# Designing an antibody against a rhodanese-like protein

The target is a rhodanese-like domain-containing protein from Roseobacteraceae, possibly just one domain of it. The binder is an antibody Fv. All structures and binding outcomes here are computed predictions, not assay results.

Target sequence: MPAKMHRRAFLVGGQTAFFAVLAAPLSAQRGQVLSPSEAFDALLADTMRIIDVRSREEWQETGVGSGVWPISMHESRFAERLFASKSLSGDRQIGLICATGGRSASLLGALIRAGNSSGYADISEGMLGSGSGPGWIASGLPTVPLDVALQNMPAELA

Starting design: VH: QVQLVESGGGSVQPGRSLRLSCEASGFTFSDYRMHWVRQPPGKGLEWVSSIRDDGSSTAYADSVKGRFTISRDNARNSLYLQMNSLRLEDTAFYYCAKGSDPNSPFFYYFDYWGQGTLVTVSS VL: QSVLTQPPSASGTPGQRVTISCSGSSSNIRYSPLYWYQQLPGTAPKLLIYRSSKRASGVPDRFSGSRSGTSASLAISGLRSEDEADYYCAAQSLTAPGQIVFGTGTKVTVL

In silico complex, binder last:
């Protein structure tokens, strides 16, 4: 495997002495980013809950990941429902997933700014894939129709 | 401790009805999904029906759909199975089973079981 | 419909390790948590293993569960006469909420 991309900085004009190639340890960020397969394995092991923050139309089009709670960031009471889901989850992390990673990354950033950094992770490939990888569906992970996903949610989150 | 006590079993002819009851104690009944599982004498386990903690959703095995109805009364800590149009193949021990962690997306395992009530369908 | 297949019987002498397989479709084994139940003669089943490998409260550590691909296993190490029972694997359906599939059952005999 080619070496991981290391952050490099160049100083134009012949001054390069201060910026060596840094070995940026990926492990420093691992607790906040997971692939869909890693997140699903954590879901099965009961160490994570997963929330699909997409719109209702998107859920209807693709289905929802099996075992995933559909809680749309585009509907009213999102913050209330998200924090209730964390409370019901105890010490487990909440994995956030959207279509291609943009919304879930933005949401995680907001949670970190609000002081909630340790309870949440980003499933950055999304349902449909991104530059980070193929996504939930192309990874062959199971989906269910929206009505099945809603029936499997705790009643107080619906 | 958790207790589940089934009742209402007995012998009936095909085409008749029975109503099973399960009385629960030792846990907050209204927080948990509840289940019926049956076992023909000398045979394996077969899931029959499940009901959500608030009663809003039910599920049935294909072999009993349209004939059996699961219900619950959370004020009485009671689970019921109404069994209509009984058939010979419905002969079994019927167990009441408590679901586990209601806040898990995979909460369909049975951490406590009753001792069962026998239903015999014969002519 | 989905079927979880187990050998009808398994046997061992005291102290031996006995392994019970549970085979099914990828959706039943790979994508669903697995459970194992023990049923002693004349009694109701009890939960042994949940979430494929976690022991229920009070279950000795000589019972262990695992899974790989389309197969799962229950192992009983240090077999004892009190382990003579029927054992059932089970899985949740991924497509029909609230539905559960039991394995065909394995009778373990201690020789």
């Amino acid at each position: 495997m080619p070496a991981k991309m290391h952050r490099r900085a160049f100083l134009v004009g012949g001054q390069t002495a201060f910026f060596a190639v840094l070995a940026a340890p990926l492990s420093a960020q691992r607790g906040q980013v997971l692939s869909p397969s890693e997140a699903f394995d954590a879901l099965l092991a009961d160490t994570m809950r997963i929330i699909d923050v997409r719109s209702r139309e998107e859920w209807q089009e693709t289905g929802v990941g099996s075992g995933v709670w559909p809680i749309s960031m585009h509907e009213s009471r999102f913050a209330e429902r998200l924090f209730a889901s964390k409370s019901l989850s105890g010490d487990r992390q909440i994995g956030l997933i959207c279509a291609t990673g943009g919304r879930s990354a933005s949401l995680l950033g907001a949670l970190i700014r609000a002081g909630n950094s340790s309870g949440y992770a980003d499933i950055s490939e999304g349902m449909l894939g991104s530059g980070s990888g193929p996504g939930w569906i192309a990874s062959g992970l199971p989906t269910v129709p929206l009505d099945v996903a809603l029936q499997n949610m705790p009643a107080e989150l619906a | 401790q958790v207790q589940l006590v089934e009742s209402g079993g007995g012998s009936v002819q095909p085409g008749r009805s029975l109503r099973l009851s399960c009385e629960a104690s030792g846990f907050t009944f209204s927080d948990y999904r509840m289940h019926w599982v049956r076992q023909p004498p000398g045979k394996g386990l077969e899931w029959v029906s499940s009901i959500r903690d608030d009663g809003s959703s039910t599920a049935y095995a294909d072999s009993v759909k349209g004939r059996f109805t699961i219900s619950r009364d959370n004020a009485r800590n009671s689970l019921y199975l109404q069994m209509n149009s009984l058939r010979l193949e419905d002969t079994a021990f019927y167990y009441c089973a408590k679901g586990s962690d209601p806040n898990s997306p995979f909460f369909y395992y049975f951490d406590y079981w009753g001792q069962g009530t026998l239903v015999t369908v014969s002519s | 419909q989905s079927v979880l297949t187990q050998p009808p019987s398994a046997s061992g002498t005291p102290g031996q390790r006995v392994t019970i397989s549970c085979s099914g479709s990828s959706s039943n084994i790979r994508y669903s948590p697995l459970y194992w139940y023990q049923q002693l003669p004349g009694t109701a089943p009890k939960l042994l293993i949940y979430r494929s490998s976690k022991r229920a409260s009070g279950v000795p550590d000589r019972f262990s569960g695992s899974r790989s691909g389309t197969s799962a296993s229950l192992a009983i190490s240090g077999l004892r006469s009190e382990d003579e029972a029927d054992y059932y694997c089970a899985a949740q359906s991924l497509t029909a909420p609230g539905q559960i599939v039991f394995g065909t059952g394995t009778k373990v005999t201690v020789l």

H: and L: mark the binder's heavy and light chains, and unprefixed residues are the target's. Numbering is sequential along each chain, not by an antibody scheme.

The site includes a hydrophobic helical patch (F40, L43, L44), the charged D41, D46 and R49 nearby, and a stretch near the C-terminus from G140 to A155.

Each variant is built on the running best, initially the starting design. Its changes carry forward only if it is predicted to bind better.

## Around the target's F40, L88 and Q151

Q: Might the L:Y31Q, L:P33G variant be expected to bind the target more poorly?

A: Yes, poorer binding is expected. In CDR-L1, L:Y31 lies against F40 and P142 and hydrogen-bonds to the G140 backbone, whereas glutamine keeps only P142. Glycine hardly reaches L44, which L:P33 covered. Both changes strip cover from hydrophobic surface, so either may be responsible.

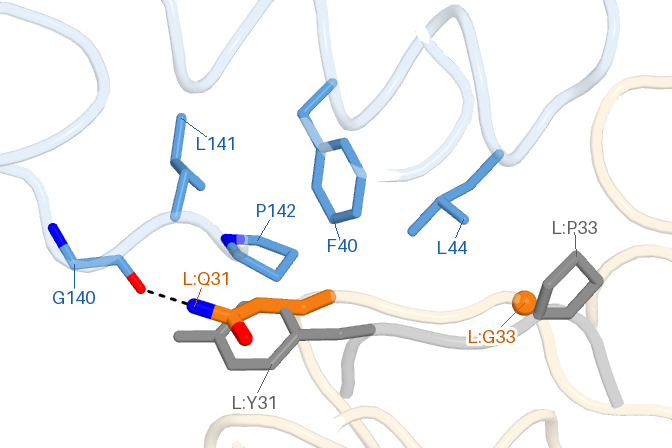
L:Y31Q and L:P33G near F40, L44 and P142, with old side chains gray, new ones orange and target residues blue. Each close-up shows one of several predicted models, with close polar atoms joined by dashes; the text follows the consensus of the predictions, so the two can differ.

Q: Is the H:N103Q variant predicted to bind better, worse or the same as the running best?

A: Much worse. In CDR-H3, H:N103 rests on L88 and hydrogen-bonds to R49 through its own backbone. Glutamine keeps L88 but loses that bond. The longer polar side chain may fit awkwardly, though the contacts hardly explain so large a drop.

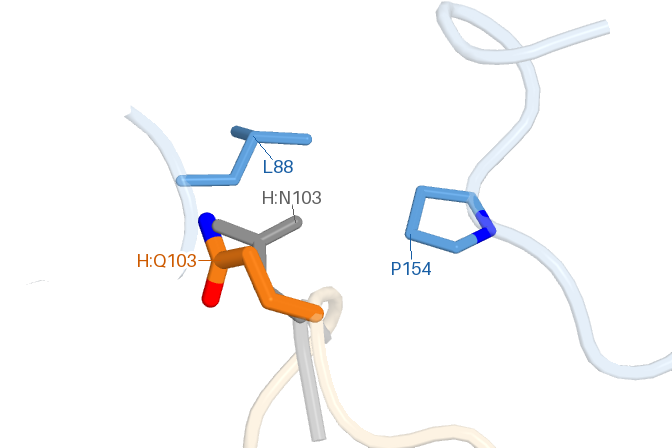
H:N103Q beside L88 and P154.

Q: Do H:R52Q and H:S57G reduce the binder's predicted hold on the target?

A: Yes, the modelled hold is greatly reduced. In CDR-H2, H:R52 hydrogen-bonds to the backbone of Q151 and M153, while the shorter, neutral glutamine reaches only Q151. Glycine gives up the faint contact of H:S57 with Q151. Losing arginine seems the likelier cause, but the changes come together.

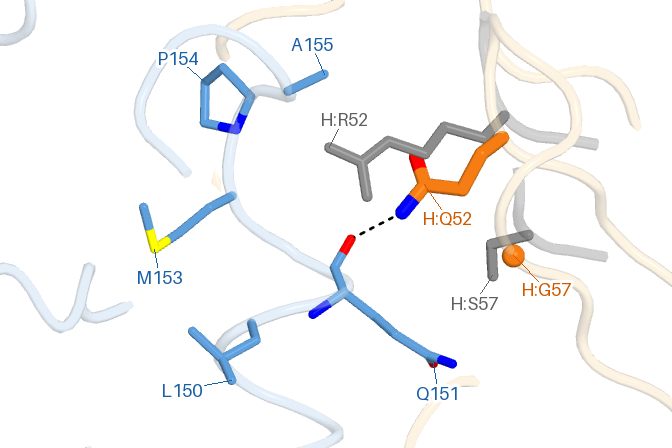
H:R52Q and H:S57G near L150, Q151 and M153.

Q: Is the H:Y108L, L:L94S variant a poorer predicted binder than the running best?

A: No, it is about equivalent, and neither change is kept. H:Y108 in CDR-H3 loses its hydrogen bond to N152, and L:L94 in CDR-L3 its contact with P142. Neither replacement engages the target consistently, suggesting that these contacts contribute little.

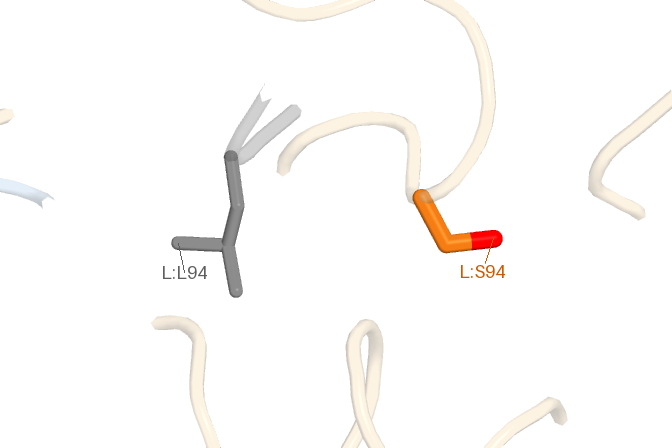
L:L94S, with the old binder laid onto the new pose and no target residue close enough to draw.

## The heavy-chain loops and their light-chain neighbours

Q: Might the H:R52S, L:P33L variant be expected to bind more poorly?

A: Yes, far poorer binding is expected. Serine is too short to reach the Q151 and M153 backbone, and H:R33 also loses its bond to Q151. Leucine preserves proline's contact with L44, while L:L94 trades P142 for F40 and a backbone hydrogen bond to S66. The heavy-chain losses probably dominate.

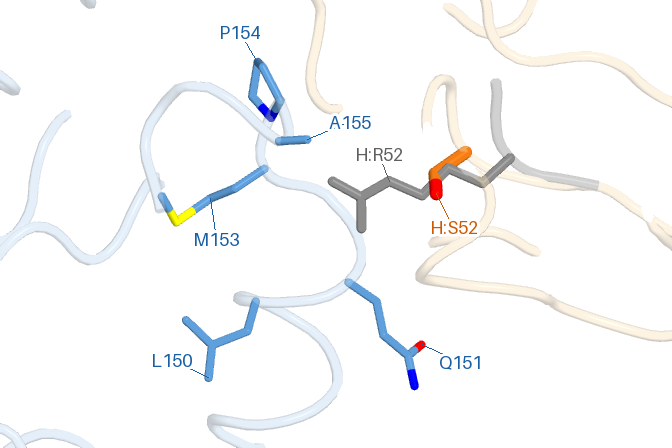
H:R52S near Q151 and M153.

Q: Is the H:S104W variant better, worse or the same in predicted binding?

A: About the same, so it is set aside. Serine in CDR-H3 only grazes R49, whereas tryptophan leans on D46. However, H:N103 leaves L88, and L:R51 comes near the similarly charged R92. Gains and losses may cancel.

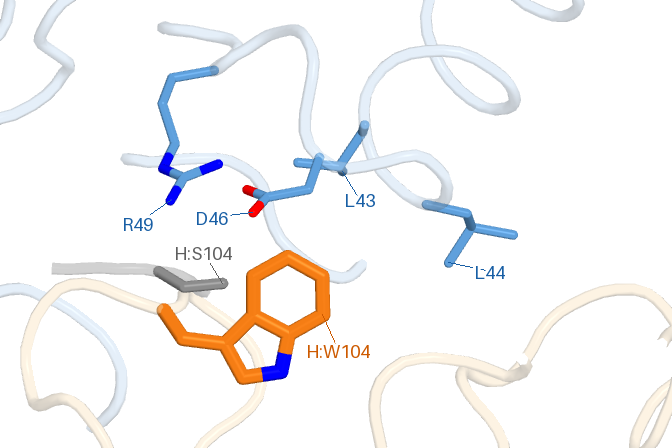
H:S104W near L44, D46 and R49.

Q: Do H:N103V and H:S104A loosen the modelled hold on the target?

A: Yes, the predicted hold is far weaker. The original residues touch R49 and L88, but the variant cannot be placed reliably, so its contacts are unknown. Branched valine might distort the loop, though that is conjecture.

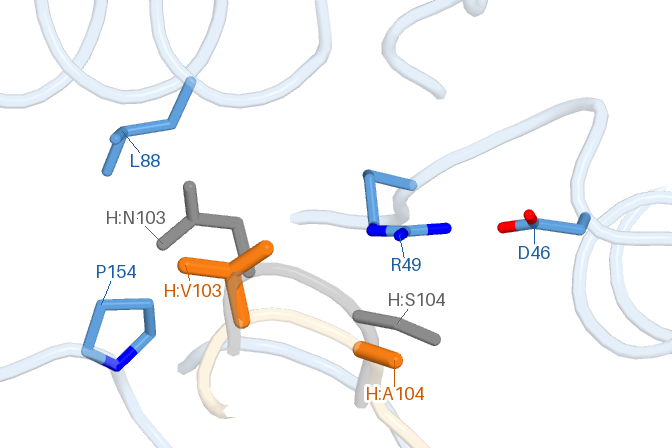
H:N103V and H:S104A with D46, R49, L88 and P154.

Q: Is the H:R52Y variant a poorer predicted binder than the running best?

A: Yes, a much poorer one. Tyrosine lies against Q151 and hydrogen-bonds to its backbone, but the bond to M153 disappears. This change stands alone, and it suggests that bulk and a hydroxyl cannot replace arginine's flexible, charged tip.

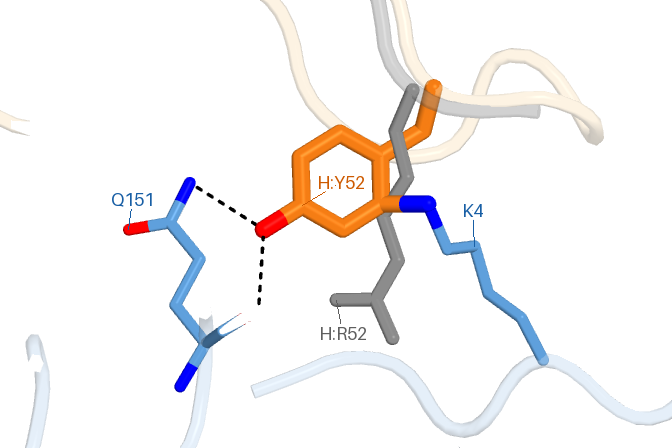
H:R52Y with Q151 and K4, the old binder laid onto the new pose.

Q: Might the H:N103W, L:R51K variant be expected to bind more poorly?

A: No, binding should be similar, and the running best stays. Tryptophan loses the bond to R49 but spreads across L88, P154 and E156. Lysine in CDR-L2 retains the salt bridge to D46, though close to positive R92. Elsewhere, H:P105 gains W69, H:F106 gains F40 and H:F107 gains D46, while H:R33 loses its Q151 bond. The broader contact may offset the losses.

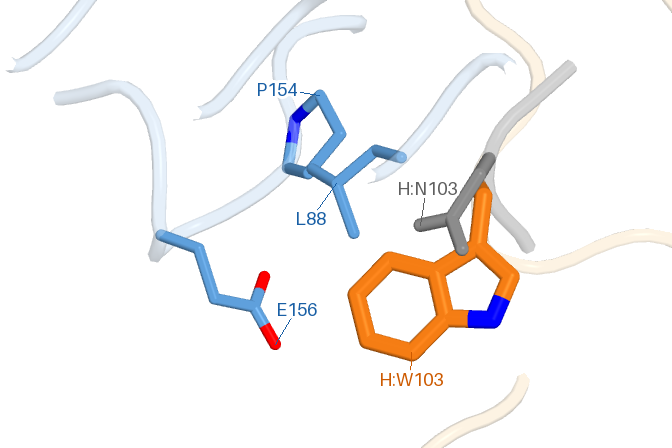
H:N103W beside L88, P154 and E156.

Q: Is the H:R52L, L:P33I variant predicted to bind better, worse or the same?

A: Far worse. Leucine touches Q151, but its side chain cannot form arginine's hydrogen bonds. The bonds from H:R33 to Q151 and H:N103 to R49 also vanish. Isoleucine still covers L44, and L:L94 gains F40 and S66. Again, a neutral residue at H:52 is the likely problem.

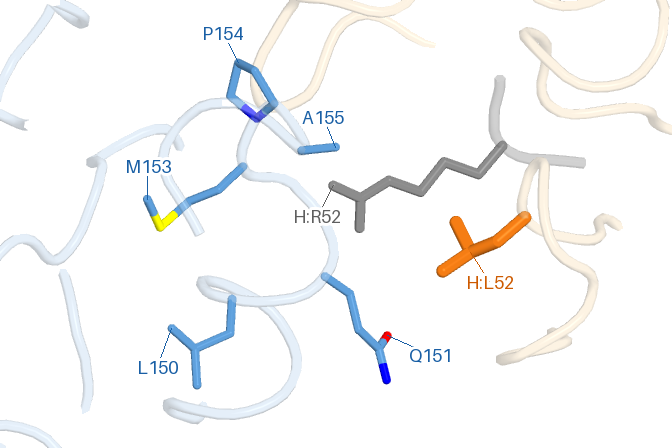
H:R52L near Q151 and M153.

Q: Does H:N103F reduce the binder's predicted hold?

A: Yes, the modelled hold is reduced. Phenylalanine keeps both the backbone bond to R49 and the L88 contact, and adds P154. The contacts do not explain the decline.

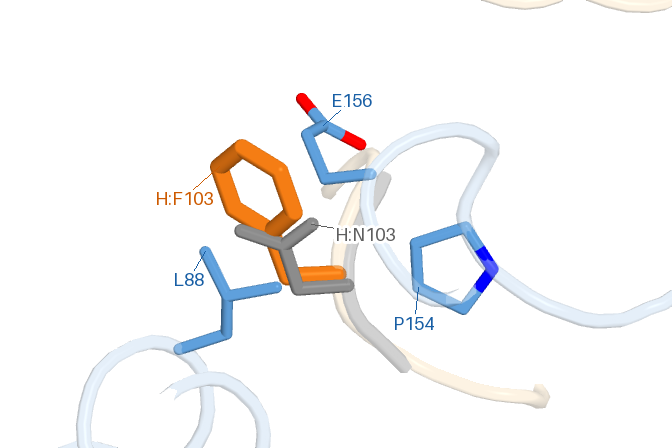
H:N103F beside L88, P154 and E156.

## The target's N152, L44 and acidic residues

Q: Is the L:R30N, L:P97I variant a poorer predicted binder than the running best?

A: Yes, a poorer one. Asparagine in CDR-L1 gives up the salt bridge to D41. Isoleucine in CDR-L3 meets V148 as proline did, and L:L94 gains a backbone bond to S66. The cost could lie in the lost charge pair or in proline's lost rigidity.

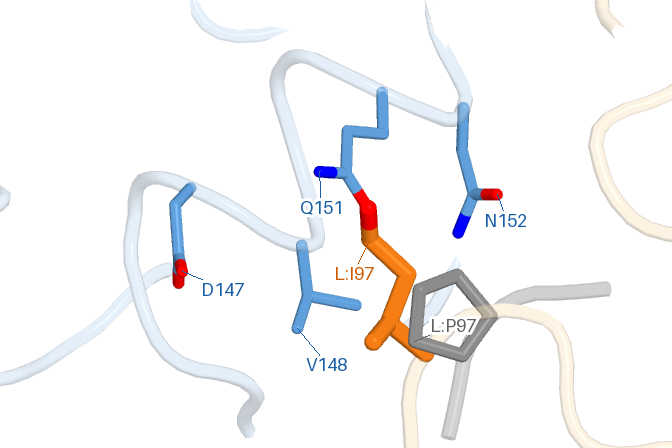
L:P97I near V148, Q151 and N152.

Q: Might the H:F107P, L:P33I variant be expected to bind more poorly?

A: No, it should bind better, and it becomes the running best. H:F107 only brushes N152, whereas proline settles against it and may stiffen CDR-H3. Isoleucine maintains the L44 contact. H:R52 adds a bond to the L150 backbone, and L:L94 gains F40 and S66. H:N103 loses its bond to R49, which therefore seems dispensable.

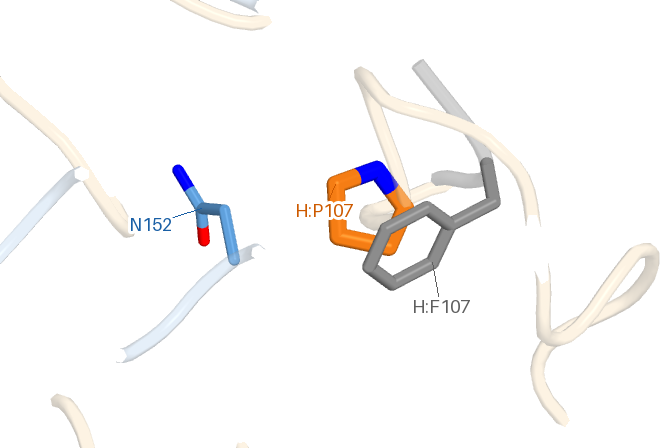
H:F107P beside N152.

Q: Is the L:I33P variant better, worse or the same in predicted binding?

A: Better, and it is the new running best. Restored proline covers L44 as isoleucine did, while L:L94 lets go of F40 and S66. The contacts do not account for the gain, but proline may hold CDR-L1 in a favorable shape. Only H:F107P now differs from the start, so it earns credit for the progress so far.

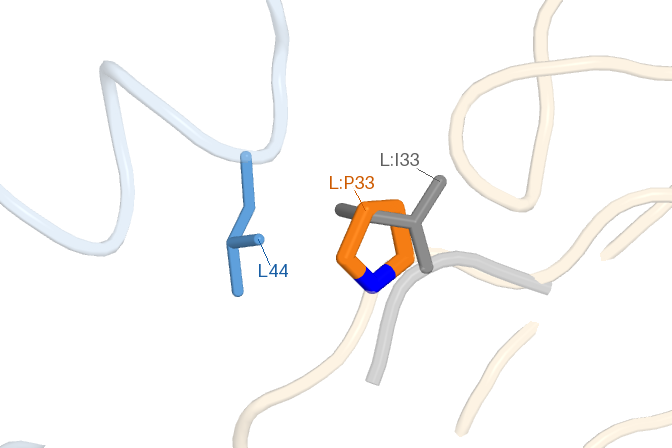
L:I33P beside L44.

Q: Do H:S104R and L:Y31R weaken the predicted hold on the target?

A: Yes, the modelled hold is much weaker. H:S104 merely skims N152, while its replacement forms a salt bridge with D46 but approaches positive R92. L:R31 pairs with D41 and keeps F40, yet abandons tyrosine's contacts with L141 and P142. L:L94 regains F40 and S66. Repulsion, lost aromatic cover or both may outweigh the new salt bridges.

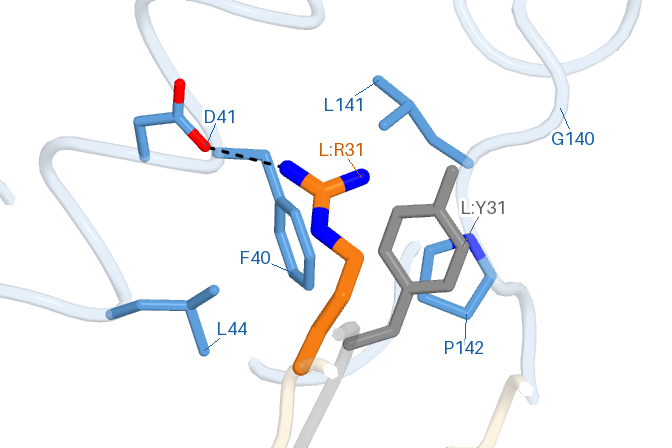
L:Y31R near F40, D41, L141 and P142.

Q: Is the H:R52K, L:R51E variant a poorer predicted binder than the running best?

A: No, it is a better one, and both changes carry forward. Lysine loses the bond to Q151 but still touches it and bonds to the L150 and M153 backbone. H:R33 gains contact with N152, including a bond to its backbone. Glutamate replaces the L:R51 salt bridge with a like-charge approach to D46, but L:K54 now pairs with D46 instead. That handover may soften the cost, and neither change can be credited alone.

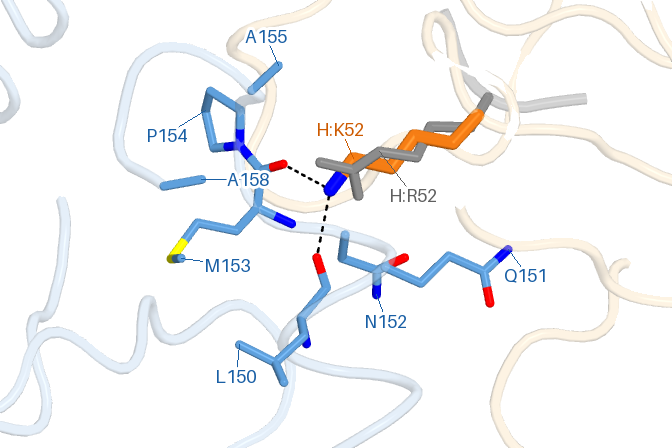
H:R52K near L150, Q151, N152 and M153.

## The interface as a whole

The best design carries H:R52K, H:F107P and L:R51E. It is predicted to bind far better than the start, with a confidently modelled interface.

Its sequence: VH: QVQLVESGGGSVQPGRSLRLSCEASGFTFSDYRMHWVRQPPGKGLEWVSSIKDDGSSTAYADSVKGRFTISRDNARNSLYLQMNSLRLEDTAFYYCAKGSDPNSPFPYYFDYWGQGTLVTVSS VL: QSVLTQPPSASGTPGQRVTISCSGSSSNIRYSPLYWYQQLPGTAPKLLIYESSKRASGVPDRFSGSRSGTSASLAISGLRSEDEADYYCAAQSLTAPGQIVFGTGTKVTVL

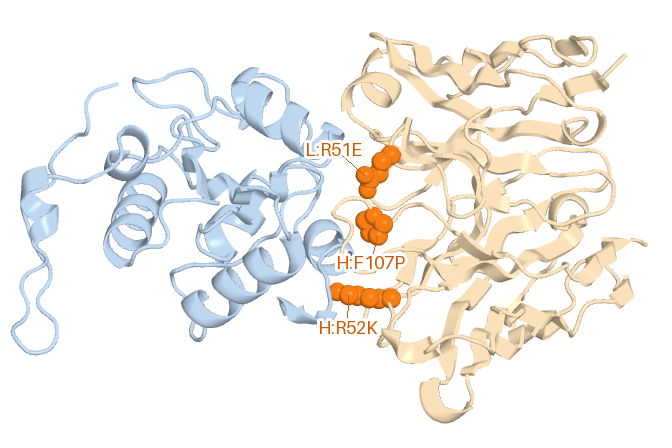
The final complex, with the target pale blue, the binder pale orange and side chains that differ from the start as orange spheres.

The predictions favor a long, positive side chain at H:52, lysine or arginine, probably because it suits the backbone carbonyls around L150 to M153. Every neutral replacement tried there belongs to a variant with far poorer predicted binding. Nearby, H:R33 supplies further hydrogen bonds, and proline is favored at H:107 against N152.

On the hydrophobic surface, the predictions favor an aromatic L:Y31 over F40 and P142, and proline at L:33 against L44. H:P105 and H:F106 cover L43 and G67 but are never varied. Asparagine is the safest choice at H:103, although tryptophan is tolerated alongside L:R51K. H:Y108 and L:L94 appear more forgiving.

D46 retains a positive partner from CDR-L2, but the nearby R92 argues for caution with extra positive charge. Above all, the predictions advise against neutralizing H:52, stripping cover from F40 and L44, or assuming that an added contact means tighter binding.